Our target is 1,4-dihydroxy-2-naphthoyl-CoA hydrolase from Cyanophyceae.

Here is its sequence: MGQLKIMTYGRIVRFADTDAAGVVYFANVLNFCHEAYEDALLQKGISLPNIPDFPGLALPIVHTEVDFMAPLACGDHLNISLEPQQIDPSSYQIDYWIMHLKGKKLAAQARTRHICLDIQTRHRCELPPILQAWLSSYAGKD

And here is our starting nanobody, numbered sequentially: QVQLVETGGGLVQPGGSLRLSCTASGFTFSDYVSTWYRQAPGKQRELVAVINPEDDEANYTDSVRGRFTISRDNTKNMVYLQMNSLKPEDTAVYYCNVRRKDSWGQGTQVTVSS

Predicted starting complex, target first:
Amino acid sequence: MGQLKIMTYGRIVRFADTDAAGVVYFANVLNFCHEAYEDALLQKGISLPNIPDFPGLALPIVHTEVDFMAPLACGDHLNISLEPQQIDPSSYQIDYWIMHLKGKKLAAQARTRHICLDIQTRHRCELPPILQAWLSSYAGKD
Amino acid sequence: QVQLVETGGGLVQPGGSLRLSCTASGFTFSDYVSTWYRQAPGKQRELVAVINPEDDEANYTDSVRGRFTISRDNTKNMVYLQMNSLKPEDTAVYYCNVRRKDSWGQGTQVTVSS
Repeated sequence: MGQLKIMTYGRIVRFADTDAAGVVYFANVLNFCHEAYEDALLQKGISLPNIPDFPGLALPIVHTEVDFMAPLACGDHLNISLEPQQIDPSSYQIDYWIMHLKGKKLAAQARTRHICLDIQTRHRCELPPILQAWLSSYAGKD
Repeated sequence: QVQLVETGGGLVQPGGSLRLSCTASGFTFSDYVSTWYRQAPGKQRELVAVINPEDDEANYTDSVRGRFTISRDNTKNMVYLQMNSLKPEDTAVYYCNVRRKDSWGQGTQVTVSS
């Protein structure tokens, strides 16, 4: 009964997110993305630090890319949309669009790629079923 | 097989308008985020506009905001970019893209010549 929806996460840029130039420090864009990712998982009962039934597994991010289009400042209202997608049995990726709500302005676009590793063997392994179910809830109708 | 085809490019004078179209085979645009990118000669490809699935919320880069409109026609399975008040700096090859499908078209040339 999965419903295809793009998830959105709202947050306000805080003073602590900015650097000496008064704009968001570039690396914090990835933190905003990760907040959105954590929120989307939590809405389905998944908590990354204490993922049930995942003993001995790690979900490292192995690739990231960000395109910056506009600066963000303290007090800006952001809406972060994300599209997760399973790529193969042991990996997934997430596309993010970071938008400034005022004026429908696109501020950044990002992608992260994640794999599942068995911590003991250090080999890739299949994604846990709860994570596969989460990813399939974003699958297209096609 | 997933394919995207852009059409509607051409030569236009500054201040003019063009409407780009993107058709898809192998999937439906209504299920995915759709984007337009552009690449000017000697420059990196840049994102121009994005439209969300379902609610059709659209967002734009500052350089085109207020002049360009991205839209989707789900009955024809098409995505459009209406470009108004064109400037010479809008000269580029324009590409439609659906990142979740890792799918790009071949692009359509837009030339704004004074």

The structures and effects I describe are a model's predictions, plausible but never measured.

We begin with D31L in CDR1 and E54D in CDR2. Binder D31 rests on target G140 and hydrogen-bonds to the K141 backbone, while binder E54 touches target K5. Probably, the pair leaves the nanobody binding far less tightly. No reliable complex emerges to tell us why, so we keep the starting design.

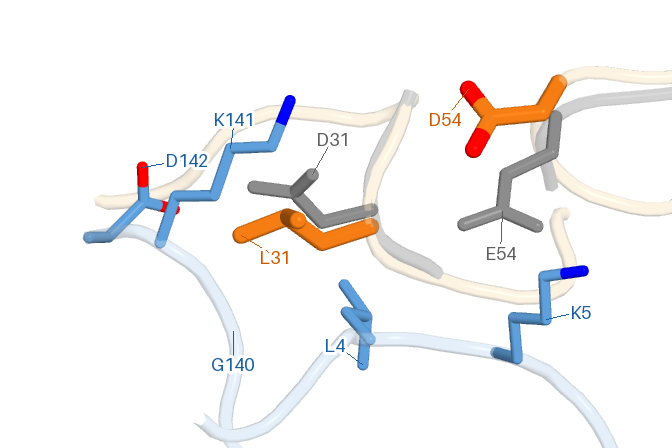
D31L and E54D overlaid on the earlier pose near target K5 and K141, with old side chains gray, new ones orange and target residues blue. Dashes in these pictures mark polar contacts in a single prediction; only those that persist from model to model count as bonds in the text.

Next, E54D comes with D55T and, in CDR3, D102E. Binder D55 has no lasting partner, while D102 forms a salt bridge with target R111. This binder is predicted to stick far worse than the start. Its placement is uncertain, so we cannot single out a culprit.

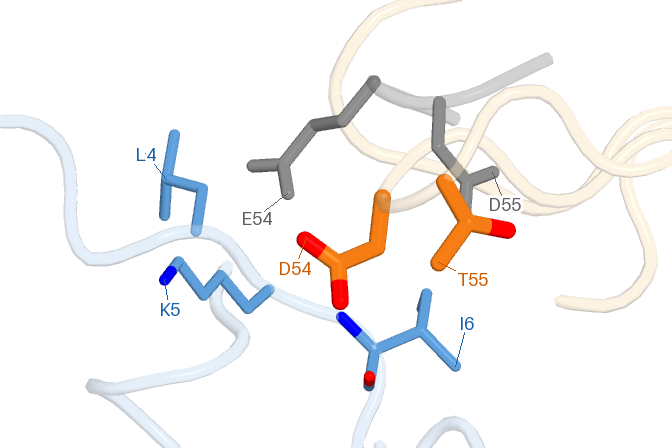
E54D and D55T near target L4, K5 and I6.

Now take T28I and V33P in CDR1. Their original residues make backbone hydrogen bonds to target D142 and E83 respectively, and the valine also leans on target W97. Following these mutations, modelled binding is much weaker, with no dependable pose. Proline lacks a backbone NH, so it may forfeit the bond to E83.

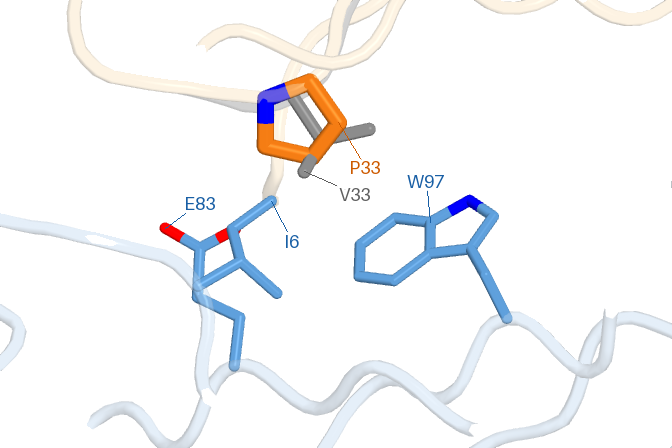
V33P beside target I6, E83 and W97.

We try N52Y and A58G in CDR2 with R100H in CDR3. The asparagine grazes target I6 and S81, the alanine grazes K104, and the arginine lies against E83 and Q85. The computed affinity falls far short of the start's. Without a trustworthy structure, the cause stays open.

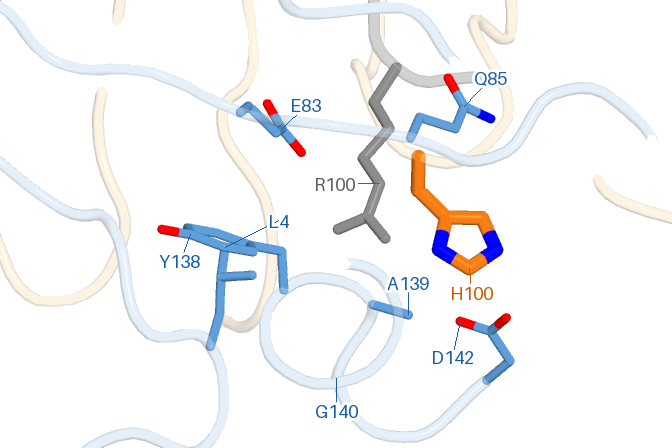
R100H near target E83, Q85 and Y138.

Here T28I joins T35E, also in CDR1, and D102N. The original residues respectively bond to target D142, brush W97 and pair with R111. Probably, this combination leaves a much looser grip. No clear pose results, though losing a salt bridge and placing a charge near tryptophan could both hurt.

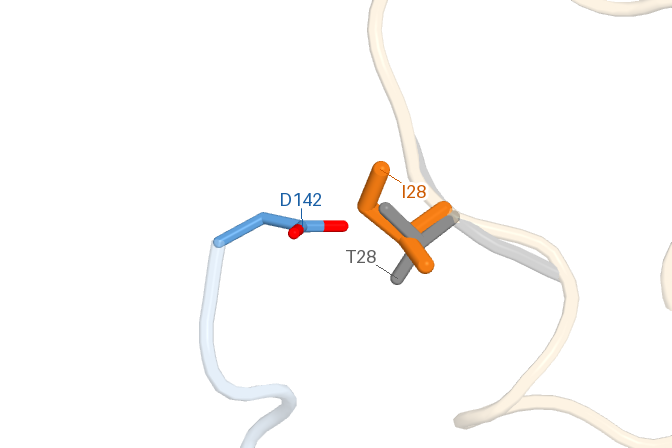
T28I overlaid on the earlier pose beside target D142.

F27R, E54N and R100V change one residue in each loop. The phenylalanine skims target D142, the glutamate meets K5, and the arginine meets E83 and Q85. This binder is expected to stick far worse than the start. It cannot be placed reliably, so contacts offer no explanation.

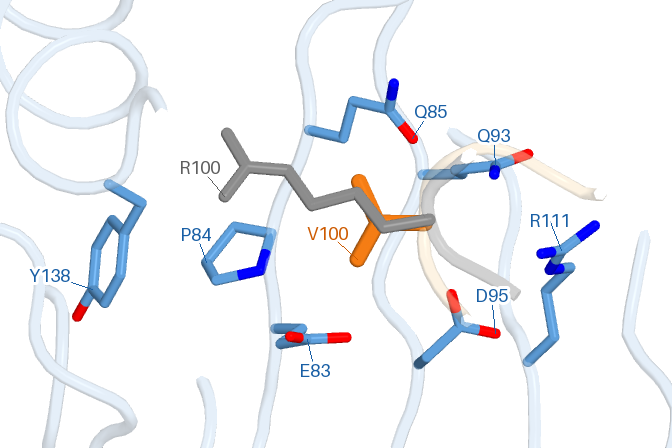
R100V overlaid on the earlier pose near target E83 and Q85.

Still working from the start, we make F27Y, D31E and R100S. The first two positions face the target's tail, G140 to D142, and the third faces E83 and Q85. Following these mutations, predicted binding is far weaker. The pose is unresolved, and so is the reason.

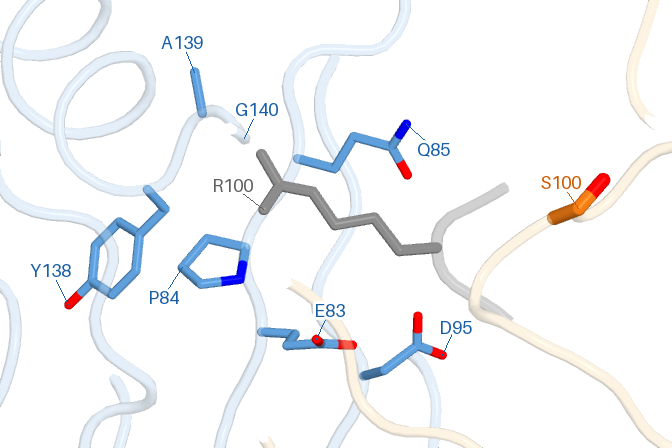
R100S overlaid on the earlier pose near target E83, P84 and Q85.

Now D31E accompanies A58P and R100E, replacing residues that meet the target's tail, graze K104 and rest against E83 and Q85, respectively. The computed affinity roughly equals the start's. But the nanobody docks differently, with its E31 brushing target K104 and its E100 against target M99. The new arrangement may compensate for lost contacts. We stay with the start.

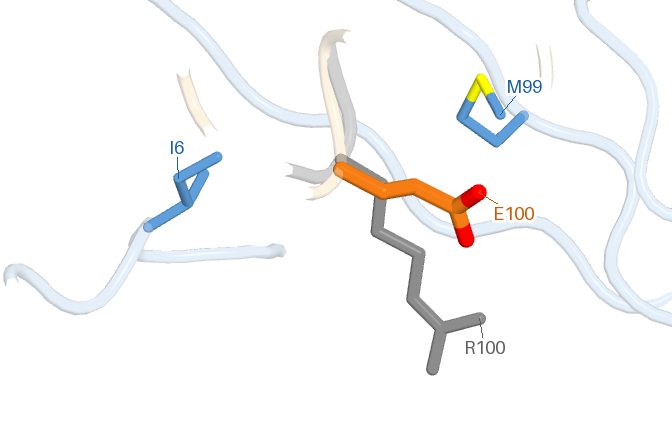
R100E near target I6 and M99, with the old binder overlaid on the new pose.

Consider N52T with E54D, both in CDR2. The asparagine only brushes target I6 and S81, and the glutamate lies against K5. Probably, these mutations leave the nanobody binding more tightly. Binder T52 remains a light contact, but D54 now touches target L4 and K5 and hydrogen-bonds to the K5 and I6 backbone. The shorter acid may suit that backbone, although E54D also appears in two much weaker designs, so context seems to matter. We carry both forward.

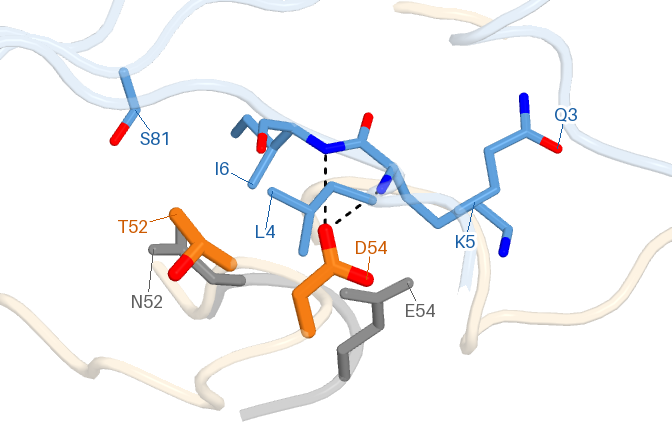
E54D and N52T near target L4, K5, I6 and S81.

On that background we try F27T, T28N and Y32L in CDR1. All three old residues face target D142, with the tyrosine hydrogen-bonding to it. This binder is predicted to stick far worse than the best design so far. There is no credible pose, but removing two aromatic rings might unsettle the loop.

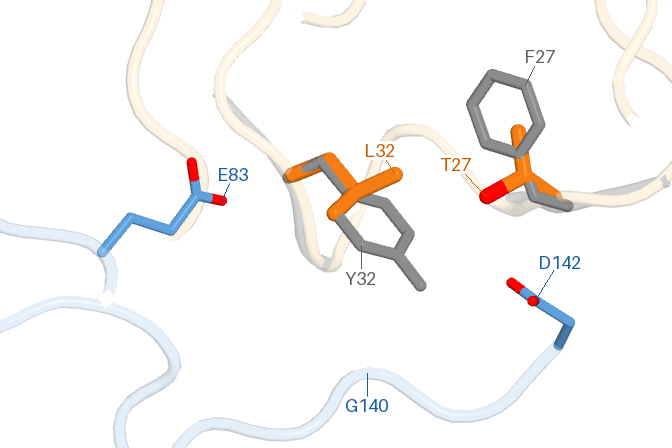
Y32L and F27T overlaid on the earlier pose near target E83, G140 and D142.

Next come G26L and S30L in CDR1, with T52D. The old residues make glancing contacts: glycine with target D142, serine with K5, and threonine with I6 and S81. Following these mutations, modelled binding is much weaker. The complex is too uncertain to show why.

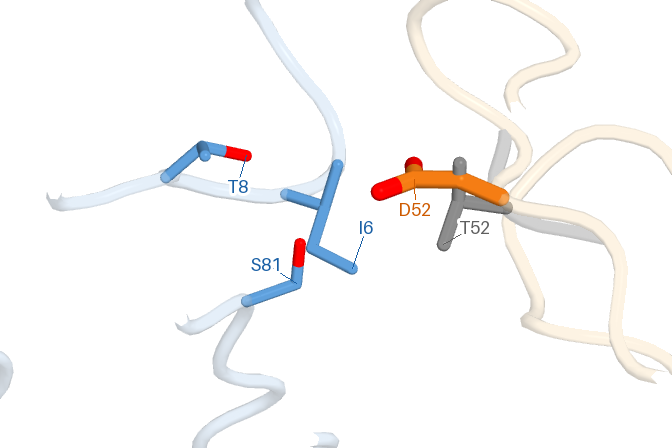
T52D overlaid on the earlier pose near target I6, T8 and S81.

We pair G26L, near target D142, with P53K in CDR2, where proline nestles against target K5 and I6. The predicted affinity trails the best design so far by a wide margin. Binder K53 gains a salt bridge to target E83, but binder V33 loses its backbone bond and packing there. The lysine may be drawing E83 away from a more valuable partner.

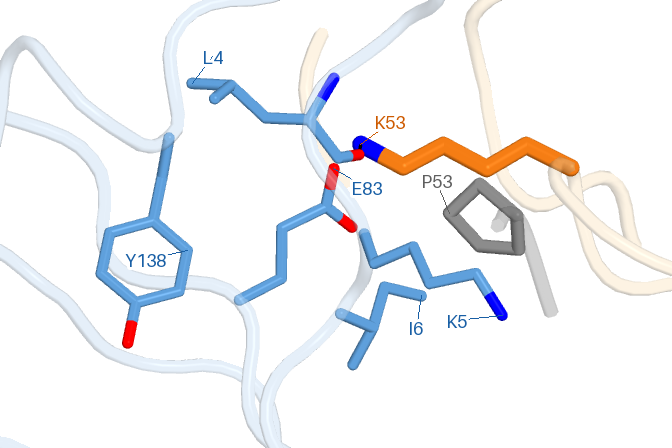
P53K near target K5, I6 and E83.

Further along CDR2 we make A58Q and N59G. The alanine grazes target K104, while the asparagine sits against M99 and K104 and bonds to the K105 backbone. Probably, the pair tightens binding. Both new residues touch only lightly, but binder E57 now bonds to target N79 and meets M99, and binder Y60 settles against target K104. Glycine may give its neighbours room, though neither mutation is tested alone. We keep both.

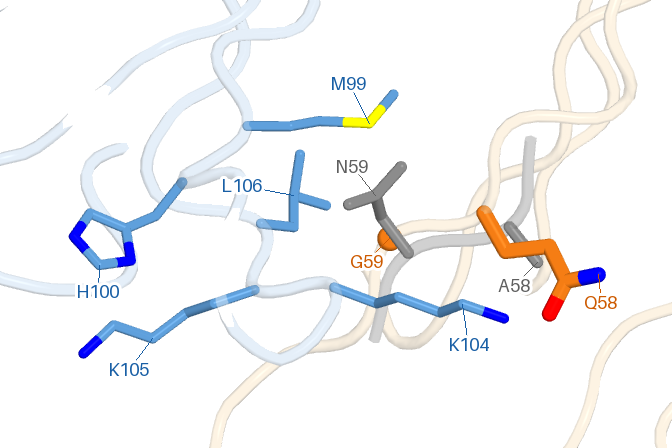
N59G and A58Q near target M99, K104 and L106.

Now we try Y32N with V50W and E57S in CDR2. The tyrosine bonds to target D142, the valine fits against W97, M99 and L106, and the glutamate bonds to N79. This binder is expected to stick far worse than the best design so far. Both hydrogen bonds disappear, and binder W50 meets target M99, K105 and L106 but misses W97. Tryptophan may be too bulky here, and the lost bonds could add to the cost.

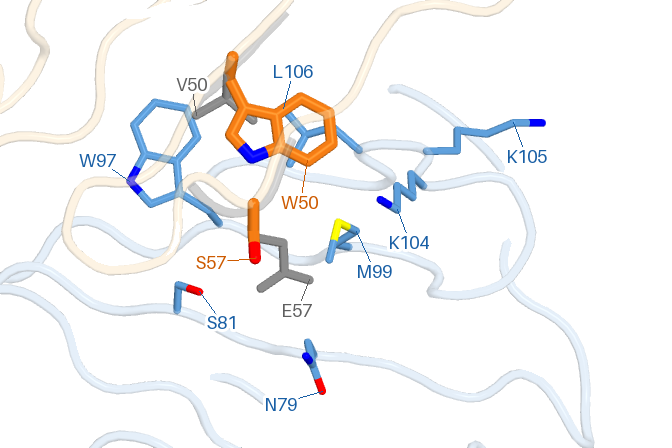
V50W and E57S near target N79, W97, M99 and L106.

Take T28Y and Y32F, with K101H in CDR3. Binder T28 and K101 skim target D142, and the tyrosine hydrogen-bonds to it. Following these mutations, the nanobody is predicted to bind more strongly. Binder F32 trades that bond for packing against target E83, A139 and G140, while binder Y28 and H101 make little or no contact. Binder Y37 gains a bond to target Q109, and binder D31 swaps a salt bridge with target K5 for a backbone bond. Losing the hydroxyl may let the ring seat better, but the three share the credit and all go forward.

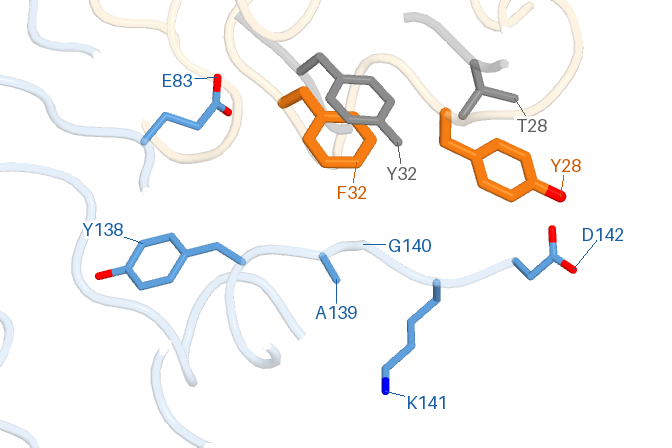
Y32F and T28Y near target E83, A139, G140 and D142.

Next are V33M, G59T and R100F. The valine holds target E83 and W97, and the glycine skims M99, K104 and L106. Binder R100 has by now changed partners, forming the salt bridges to target E65 and D95 that binder R99 makes in the starting design. The computed affinity falls far below that of the best design so far. No pose is dependable, but phenylalanine cannot pair with those acids, and the other two mutations may crowd the interface.

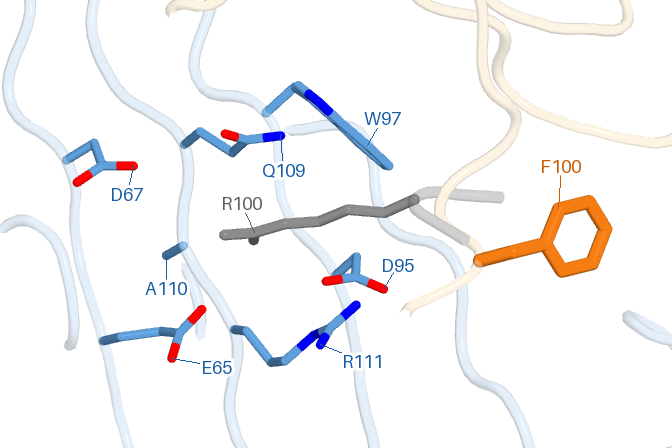
R100F overlaid on the earlier pose near target E65, D95 and R111.

We turn to F32Y, E57Q and, in CDR3, R99Y. The phenylalanine lies against target E83, A139 and G140, the glutamate bonds to N79, and the arginine touches E83 and Q85 and bonds to the Y138 backbone. Probably, these mutations leave binding far less tight. Binder Y32 returns to target D142, and the glutamine keeps the N79 bond. Binder Y99 moves onto target D95, W97, Q109 and R111, where it may compete with binder R100.

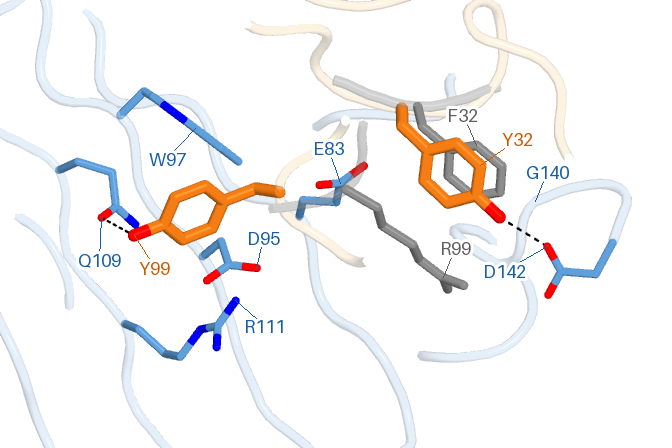
R99Y and F32Y near target D95, Q109 and D142, with the old binder overlaid on the new pose.

Now consider V50I and E57F. The valine touches target W97 and L106, and the glutamate bonds to N79. This binder is predicted to stick about as well as the best design so far. Isoleucine keeps the same partners, while phenylalanine lies against target T8, N79 and L101, perhaps offsetting the lost hydrogen bond. Neither is carried forward.

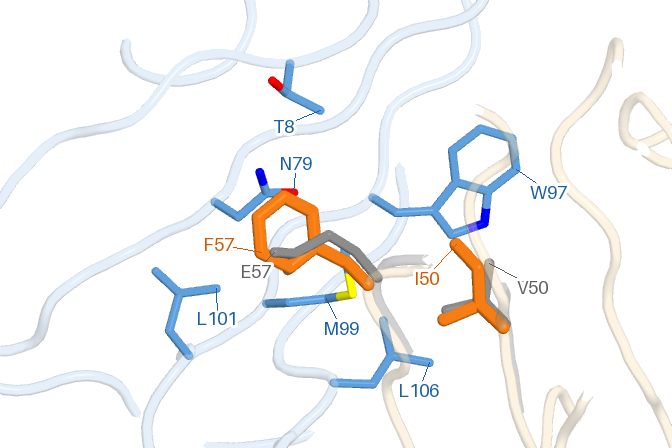
E57F and V50I near target N79, W97, L101 and L106.

The best design overall carries T28Y, Y32F, N52T, E54D, A58Q, N59G and K101H. It is predicted to bind far better than the start, with a confidently modelled interface.

Here is its sequence: QVQLVETGGGLVQPGGSLRLSCTASGFYFSDFVSTWYRQAPGKQRELVAVITPDDDEQGYTDSVRGRFTISRDNTKNMVYLQMNSLKPEDTAVYYCNVRRHDSWGQGTQVTVSS

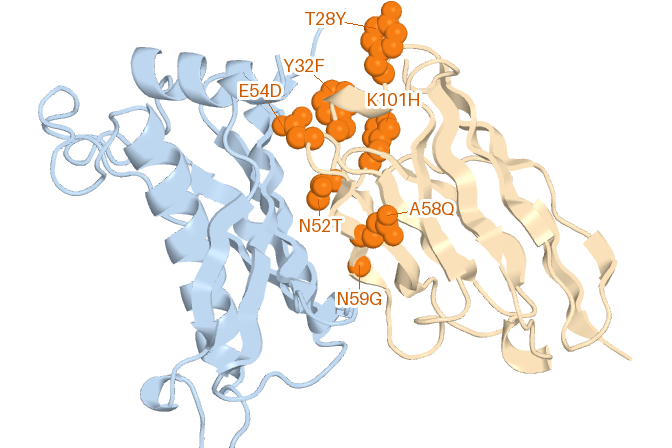
The whole final complex, with the target pale blue, the binder pale orange and side chains that differ from the start as orange spheres.

So what does this target want? The predictions favor modest hydrophobic side chains at binder positions 33, 47 and 50, covering target W97, L106 and M69. They favor backbone bonds from binder V33 to target E83, and from binder Y60 to target K104 and L106. In CDR3 they favor arginines at 99 and 100, one beside target E83 and Q85, the other pairing with E65 and D95.

Around that core, with the caution that these mutations come in groups, they favor phenylalanine at binder position 32, threonine at 52 with aspartate at 54, and glutamine at 58 with glycine at 59. Position 57 seems to accept either a hydrogen-bonding or an aromatic side chain. They argue against combinations that put bulk at 50, remove either CDR3 arginine, or gain a salt bridge at the expense of the backbone bond to target E83.